# Swaps in a minibinder against SecB

The target is the protein-export chaperone SecB from Caulobacteraceae.

Target sequence: MDVRPEVDMGVEMNAKGRPDGLFEVDLKLSVKATNPEGPVFNIELVYGGLFQLANVPQHMVEPTLLVECPRYLFPFARRIVADVTADGGFFPPFMVEPIDFAALYMSQKASGAIGETAGQA

Starting binder sequence: SREVRREAEVEDEDTGRRVRVIAIVIRSPSGIEIKAGQLDARLRAEFKRGDRWPTRSFNPRIKRALIDLALELFAEAEAALDQ

This is the structural model for those sequences.
């Protein structure tokens, strides 16, 4: 127990429109902890929200859904991960680091990785 | 920007659990408004000495009820912001 496990974290954002004009936005967190003896825990969380946007120019809809909306989901997702690791006996509970969603969105958009979101044409 | 939060519960009759819906209405000084409500949470967790895989949290009937409640909570939160 003297060596802290190495943690690999993946973050994905997805958005899709609804027939009623609302949006479903998912924040996916993947957290994998390993030490030299092998895996310690593996967590995959998809935390989804319902979003309504008003007074957002059309060209700003995608960045709002994939940057601003995930910011509102993150505190709840972070708490779930912490609670689950605590329940699994891991101390201190794993606290997901703050995520720069704007930087992640720009990186994924440049590489074409966001092509899987419902908010893309 | 200003923010108001509201909460309510729906009973999942399949499990007997009460599912909490959290709704947040956020209004920027520029007039942009974002309304955010919890819709779904799906969790898989595996630990070294055991496996625990939560089932899907909601069936389609419960998801509809959560959406309807979120919309009601959005209206309540928006009214509170206008005070």

Every structure here is modelled, and every effect on binding is a computed judgment of the predicted interface, not a measurement.

## 1. E33D, L39D, L43Y

Swapping E33D, L39D and L43Y into the binder's third strand is computed to be unfavorable. D33 keeps the backbone hydrogen bond to target A54, but D39 loses leucine's packing and its backbone bond to target G48. Y43 still meets target L45 and V84 but misses I80. Either loss could matter, and the starting design remains the incumbent.

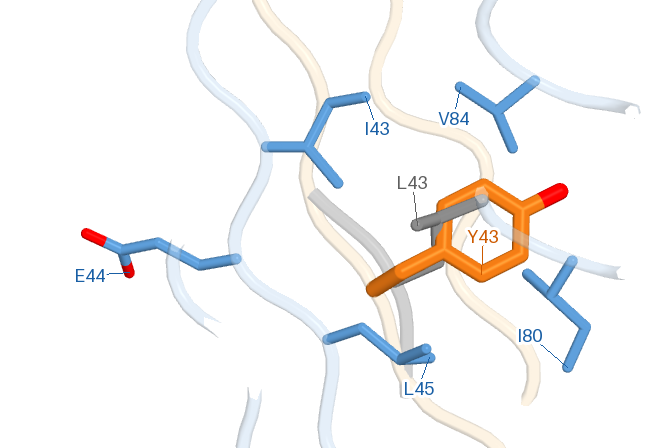
Binder L43Y near target L45, I80 and V84, with the old side chain gray, the new one orange and target residues blue. The close-ups each come from a single predicted structure, whose polar contacts are dashed; the discussion ignores those that don't recur across predictions.

## 2. S30D

S30D, in a binder loop, is expected to help and becomes the incumbent. Neither serine nor aspartate makes a lasting contact with the target, so the contacts leave this gain unexplained.

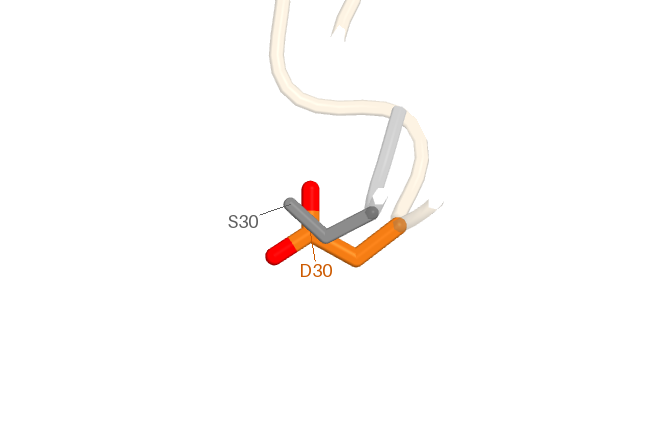
Binder S30D, with no target residue close enough to draw.

## 3. L39R, I67P

The L39R, I67P mutant is expected to hurt badly. R39 keeps the backbone bond to target G48 and adds a salt bridge to target D26. In the binder's helix, position 67 trades target L50 for R18. Proline may distort that helix enough to outweigh the new bridge, though the swaps are not separated.

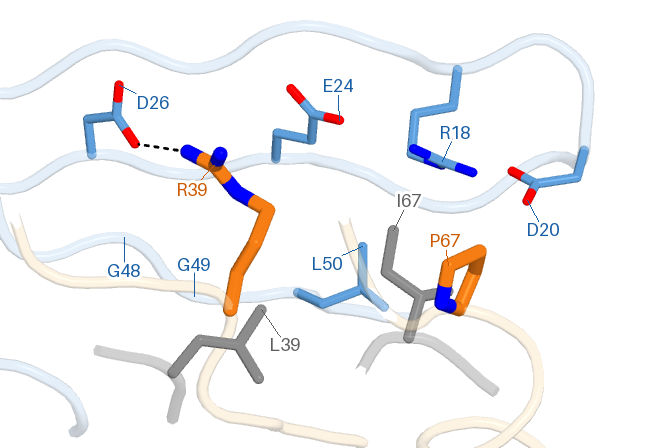
Binder L39R and I67P with target R18, E24, D26, G48 and L50.

## 4. I34A, A45V

Together, I34A and A45V on the third strand are computed to be strongly unfavorable, and the binder has no reliable placement. In the incumbent, I34 rests against target L53 and A45 against target V84. Alanine may remove needed hydrophobic bulk at 34, or valine may crowd the site at 45.

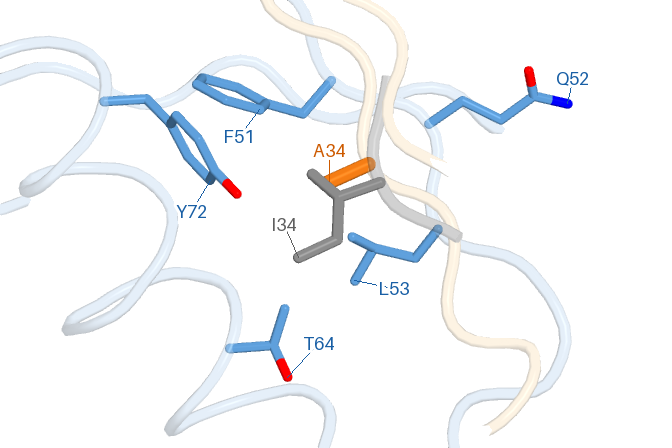
Binder I34A among target F51, L53, T64 and Y72.

## 5. I32L

I32L, near the start of the third strand, is expected to hurt considerably. Both isomers only graze target A54, N55 and V56, and binder R42 even gains packing against target V46. These contacts do not account for so large a drop.

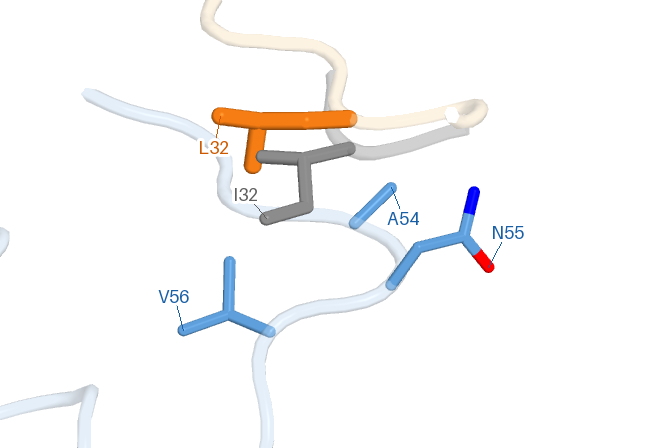
Binder I32L beside target A54, N55 and V56.

## 6. I32R, G37A

Pairing I32R with G37A is computed to be favorable, and both swaps carry forward. Where isoleucine skimmed the surface, R32 lies against target V56 and forms a salt bridge with target E68. Further along the strand, A37 retains the backbone bond to target L50. The new charge pair is the likelier cause, but alanine also suits a strand better than glycine and may contribute.

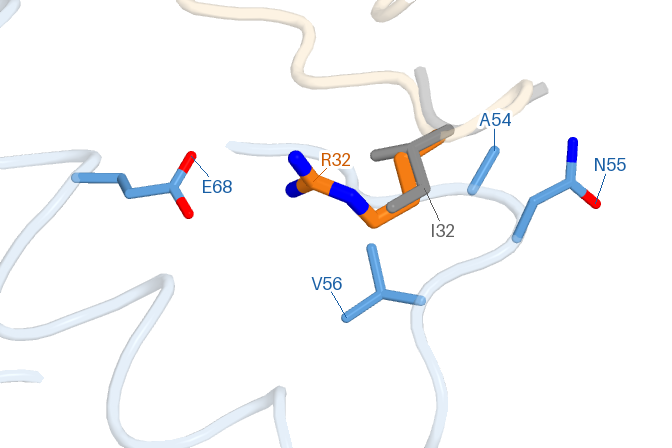
Binder I32R with target A54, N55, V56 and E68.

## 7. R32K

R32K is computed to be about neutral, so arginine stays. Lysine reproduces both the packing against target V56 and the salt bridge to target E68, suggesting that either long, positive side chain serves here.

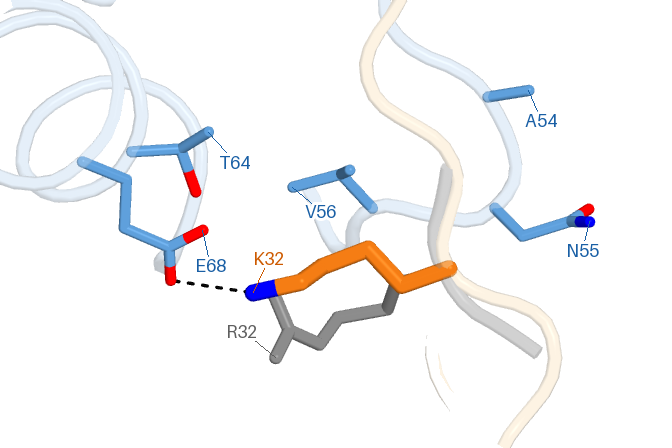
Binder R32K near target V56, T64 and E68.

## 8. K35Q, A37I, R49V

The mutant carrying K35Q, A37I and R49V is expected to hurt severely, leaving no trustworthy model of the complex. The incumbent's K35 and A37 bond to the backbone of target Q52 and L50, while its loop residue R49 has no stable contact. A branched side chain at 37 might crowd the paired strands, but the other swaps cannot be excluded.

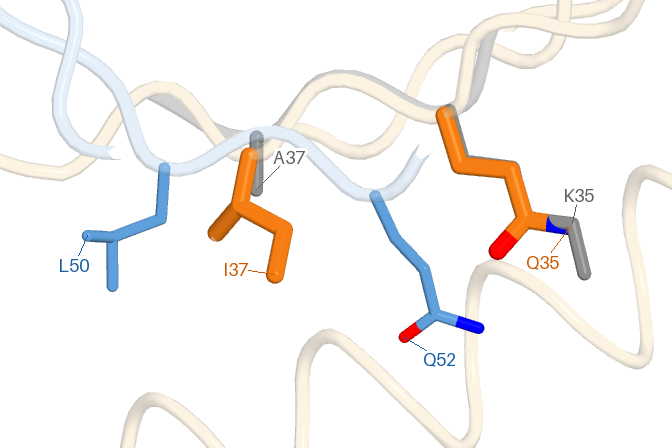
Binder K35Q and A37I opposite target L50 and Q52.

## 9. E33Y, R56L, A70P

Combining E33Y, R56L and A70P is computed to be highly unfavorable, and the binder's position becomes uncertain. Beforehand, E33 bonds to the backbone of target A54, loop residue R56 forms a salt bridge with target D87, and helix residue A70 brushes target L50. Leucine cannot make that bridge, and proline may break the helix. Tyrosine's share is unknown.

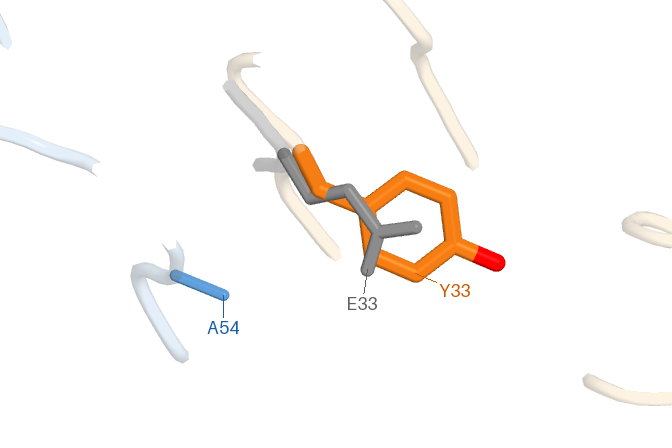
Binder E33Y next to target A54.

## 10. E33R, K35E, L43P

E33R, K35E and L43P together are expected to hurt greatly. Both charge reversals preserve their backbone bonds, to target A54 and Q52. P43, however, loses leucine's packing against target L45, I80 and V84, and neighboring binder R42 loses its backbone bond to target V46. Proline fits poorly in a strand and is the likeliest culprit.

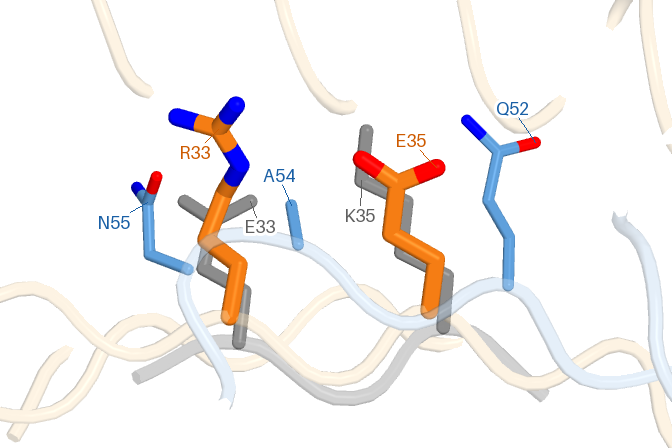
Binder E33R and K35E with target Q52, A54 and N55.

## 11. I22V, A37L

I22V with A37L is computed to be very unfavorable. On the binder's second strand, the shorter V22 no longer reaches target F76. L37 keeps its backbone bond to target L50, but binder L43 slips off target I80. Lost hydrophobic contact or excess bulk at 37 may outweigh an added hydrogen bond from binder K35 to target Q52.

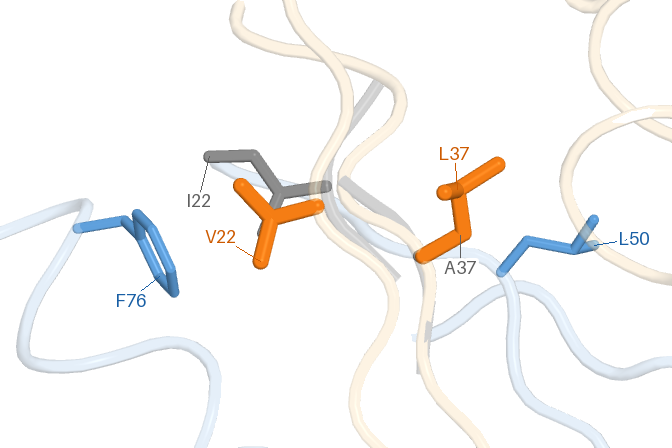
Binder A37L and I22V with target L50 and F76.

## 12. E33D, I34N, F74Y

Introducing E33D, I34N and F74Y is expected to hurt sharply, and no dependable binding mode emerges. The incumbent's I34 nestles among target F51, L53, T64 and E68, whereas its helix residue F74 hardly reaches the target. Polar asparagine probably suits the site at 34 poorly. This echoes mutant 4, although neither isolates the position.

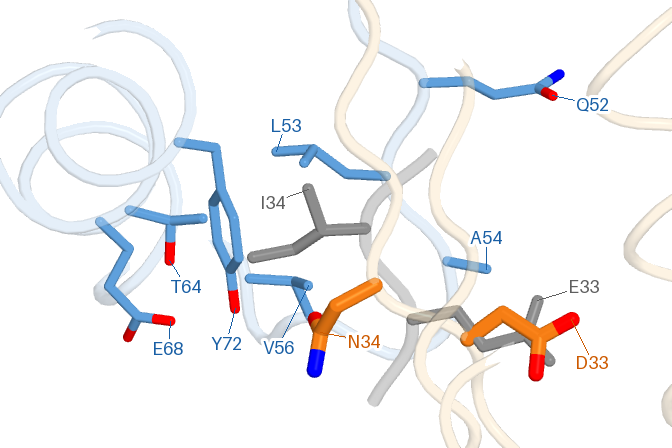
Binder I34N and E33D, overlaid on the earlier design's pose, near target L53, A54, T64 and E68.

## 13. D40F, A41R, F74W

The D40F, A41R, F74W mutant is computed to be favorable and takes over as the incumbent. The larger W74 reaches from the helix to cover target L22, L50, F51 and Q52. On the third strand, R41 keeps alanine's contact with target Y47, while F40 gives up a backbone bond to target G48.

Elsewhere, binder K35 gains a hydrogen bond to target Q52 and binder Q38 meets target F76, though binder L39 leaves target G49. Tryptophan's broad packing plausibly drives the gain, but it is never tested alone.

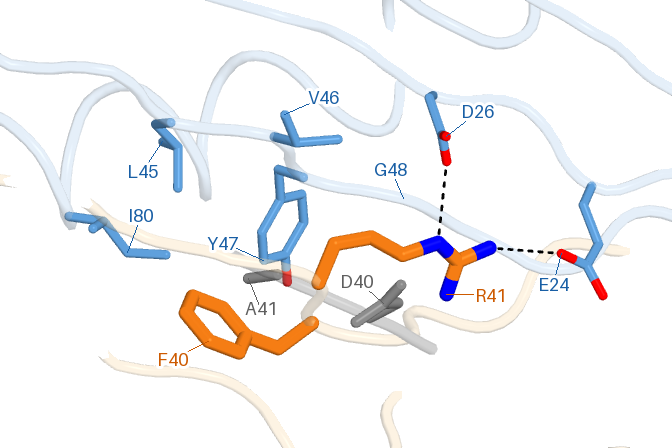
Binder A41R and D40F near target V46, Y47 and G48.

## 14. Q38K, E46Q, K48R

Q38K, E46Q and K48R are jointly expected to hurt. On the strand, K38 still touches target Y47 and F76 but loses glutamine's hydrogen bond to that tyrosine. Q46 adds a hydrogen bond to target N42, and loop residue R48 adds others to the backbone of target G38 and P39. The loss at 38 may count for more than these additions.

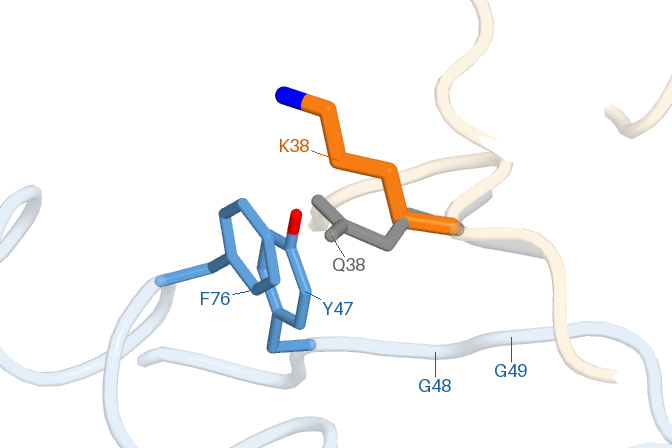
Binder Q38K with target Y47, G48, G49 and F76.

## 15. K48R

On its own, K48R is expected to make little difference and is not kept. Lysine packs against target V40 and bonds to its backbone, whereas arginine here only skirts target E37 through V40. The result points toward Q38K or E46Q as the liability in mutant 14.

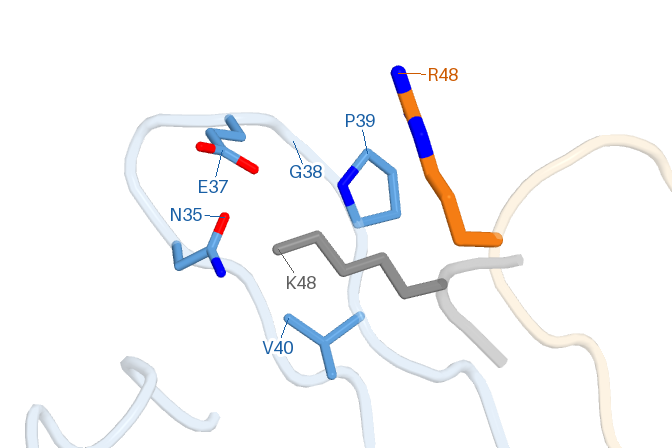
Binder K48R beside target E37, G38, P39 and V40.

## 16. K48R, F58P, L66M

Adding F58P and L66M to K48R is computed to be roughly neutral, and the incumbent stands. R48 now holds target V40, forms a salt bridge with target E37, and hydrogen bonds to target N35, G38 and P39. Binder positions 58, in a loop, and 66, in the helix, have no consistent target contact before or after. The extra polar bonds may simply replace bonds to water.

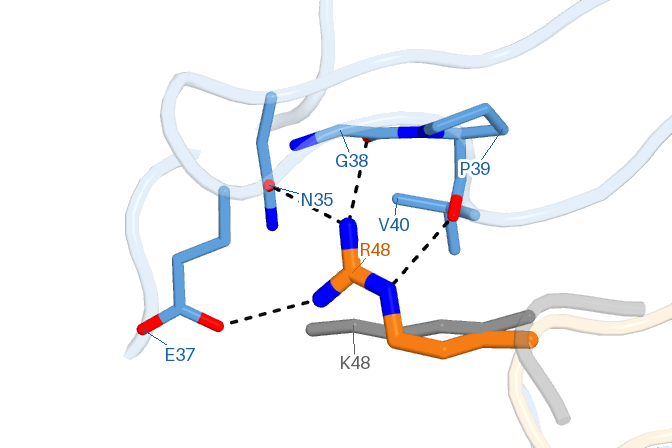
Binder K48R with target N35, E37, G38, P39 and V40.

## 17. R6V, Q38K, E46Q

The combination of R6V, Q38K and E46Q is computed to be markedly unfavorable, with no credible docked arrangement. Binder R6, on the first strand, has no persistent target contact to lose. The other two swaps recur from mutant 14, which deepens suspicion of them, but the contacts do not explain the larger drop.

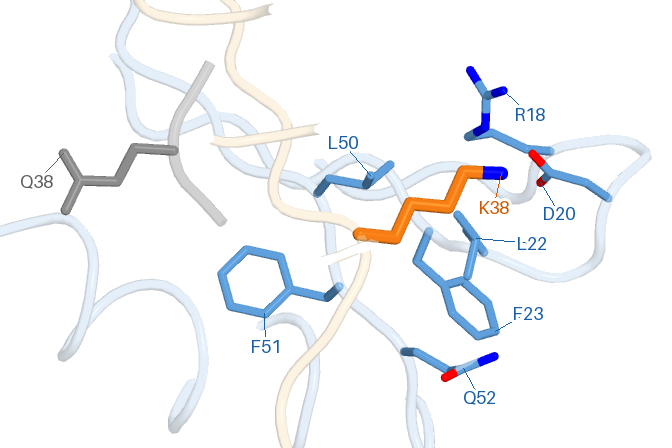
Binder Q38K, overlaid on the earlier design's pose, with target R18, L22, L50, F51 and Q52.

## 18. K48R, D68E

K48R with D68E is expected neither to help nor to hurt, so neither is retained. R48 again adds polar contacts around target E37, and binder W53 gains packing against target D87. Helix position 68 stays out of the interface with either acid. Again, added contacts bring no predicted advantage.

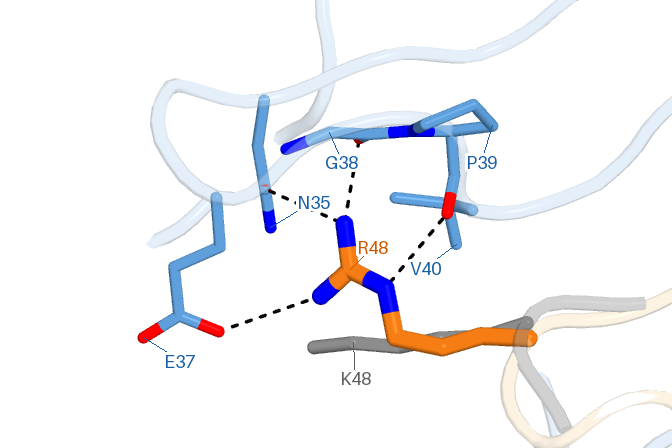
Binder K48R near target N35, E37 and V40.

## The final design

The best design is mutant 13, carrying S30D, I32R, G37A, D40F, A41R and F74W. It is computed to be far more favorable than the start, with a confidently predicted interface.

Final binder sequence: SREVRREAEVEDEDTGRRVRVIAIVIRSPDGREIKAAQLFRRLRAEFKRGDRWPTRSFNPRIKRALIDLALELWAEAEAALDQ

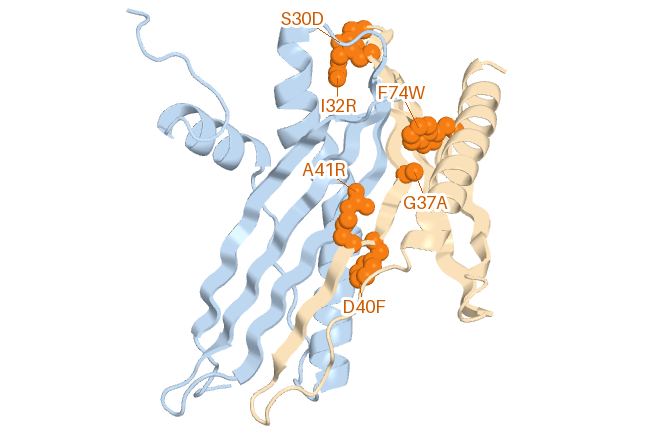
The final complex, with the target pale blue, the binder pale orange and side chains that differ from the start as orange spheres.

## What SecB wants from a binder

The predictions favor a long binder strand paired backbone to backbone with the target from V40 to A54, supported by hydrophobic side chains. Binder I34 sits against target L53 and T64, L43 against target L45 and V84, and I22 against target F76. Binder F47, never varied, covers target F41, V84, T85 and G88.

Around that core, the favored binder has arginine or lysine at 32 facing target E68, a small residue at 37, glutamine at 38 bonding to target Y47, and tryptophan at 74 over target L22 and L50. Most of these preferences are inferred from combined swaps. Aspartate at 30 is expected to help on its own, for no evident reason, and position 48 accepts lysine or arginine.

The predictions disfavor leucine at binder position 32. They also go against mutants with proline in the pairing strand or helix, a small or polar residue at 34, or a bulky one at 37.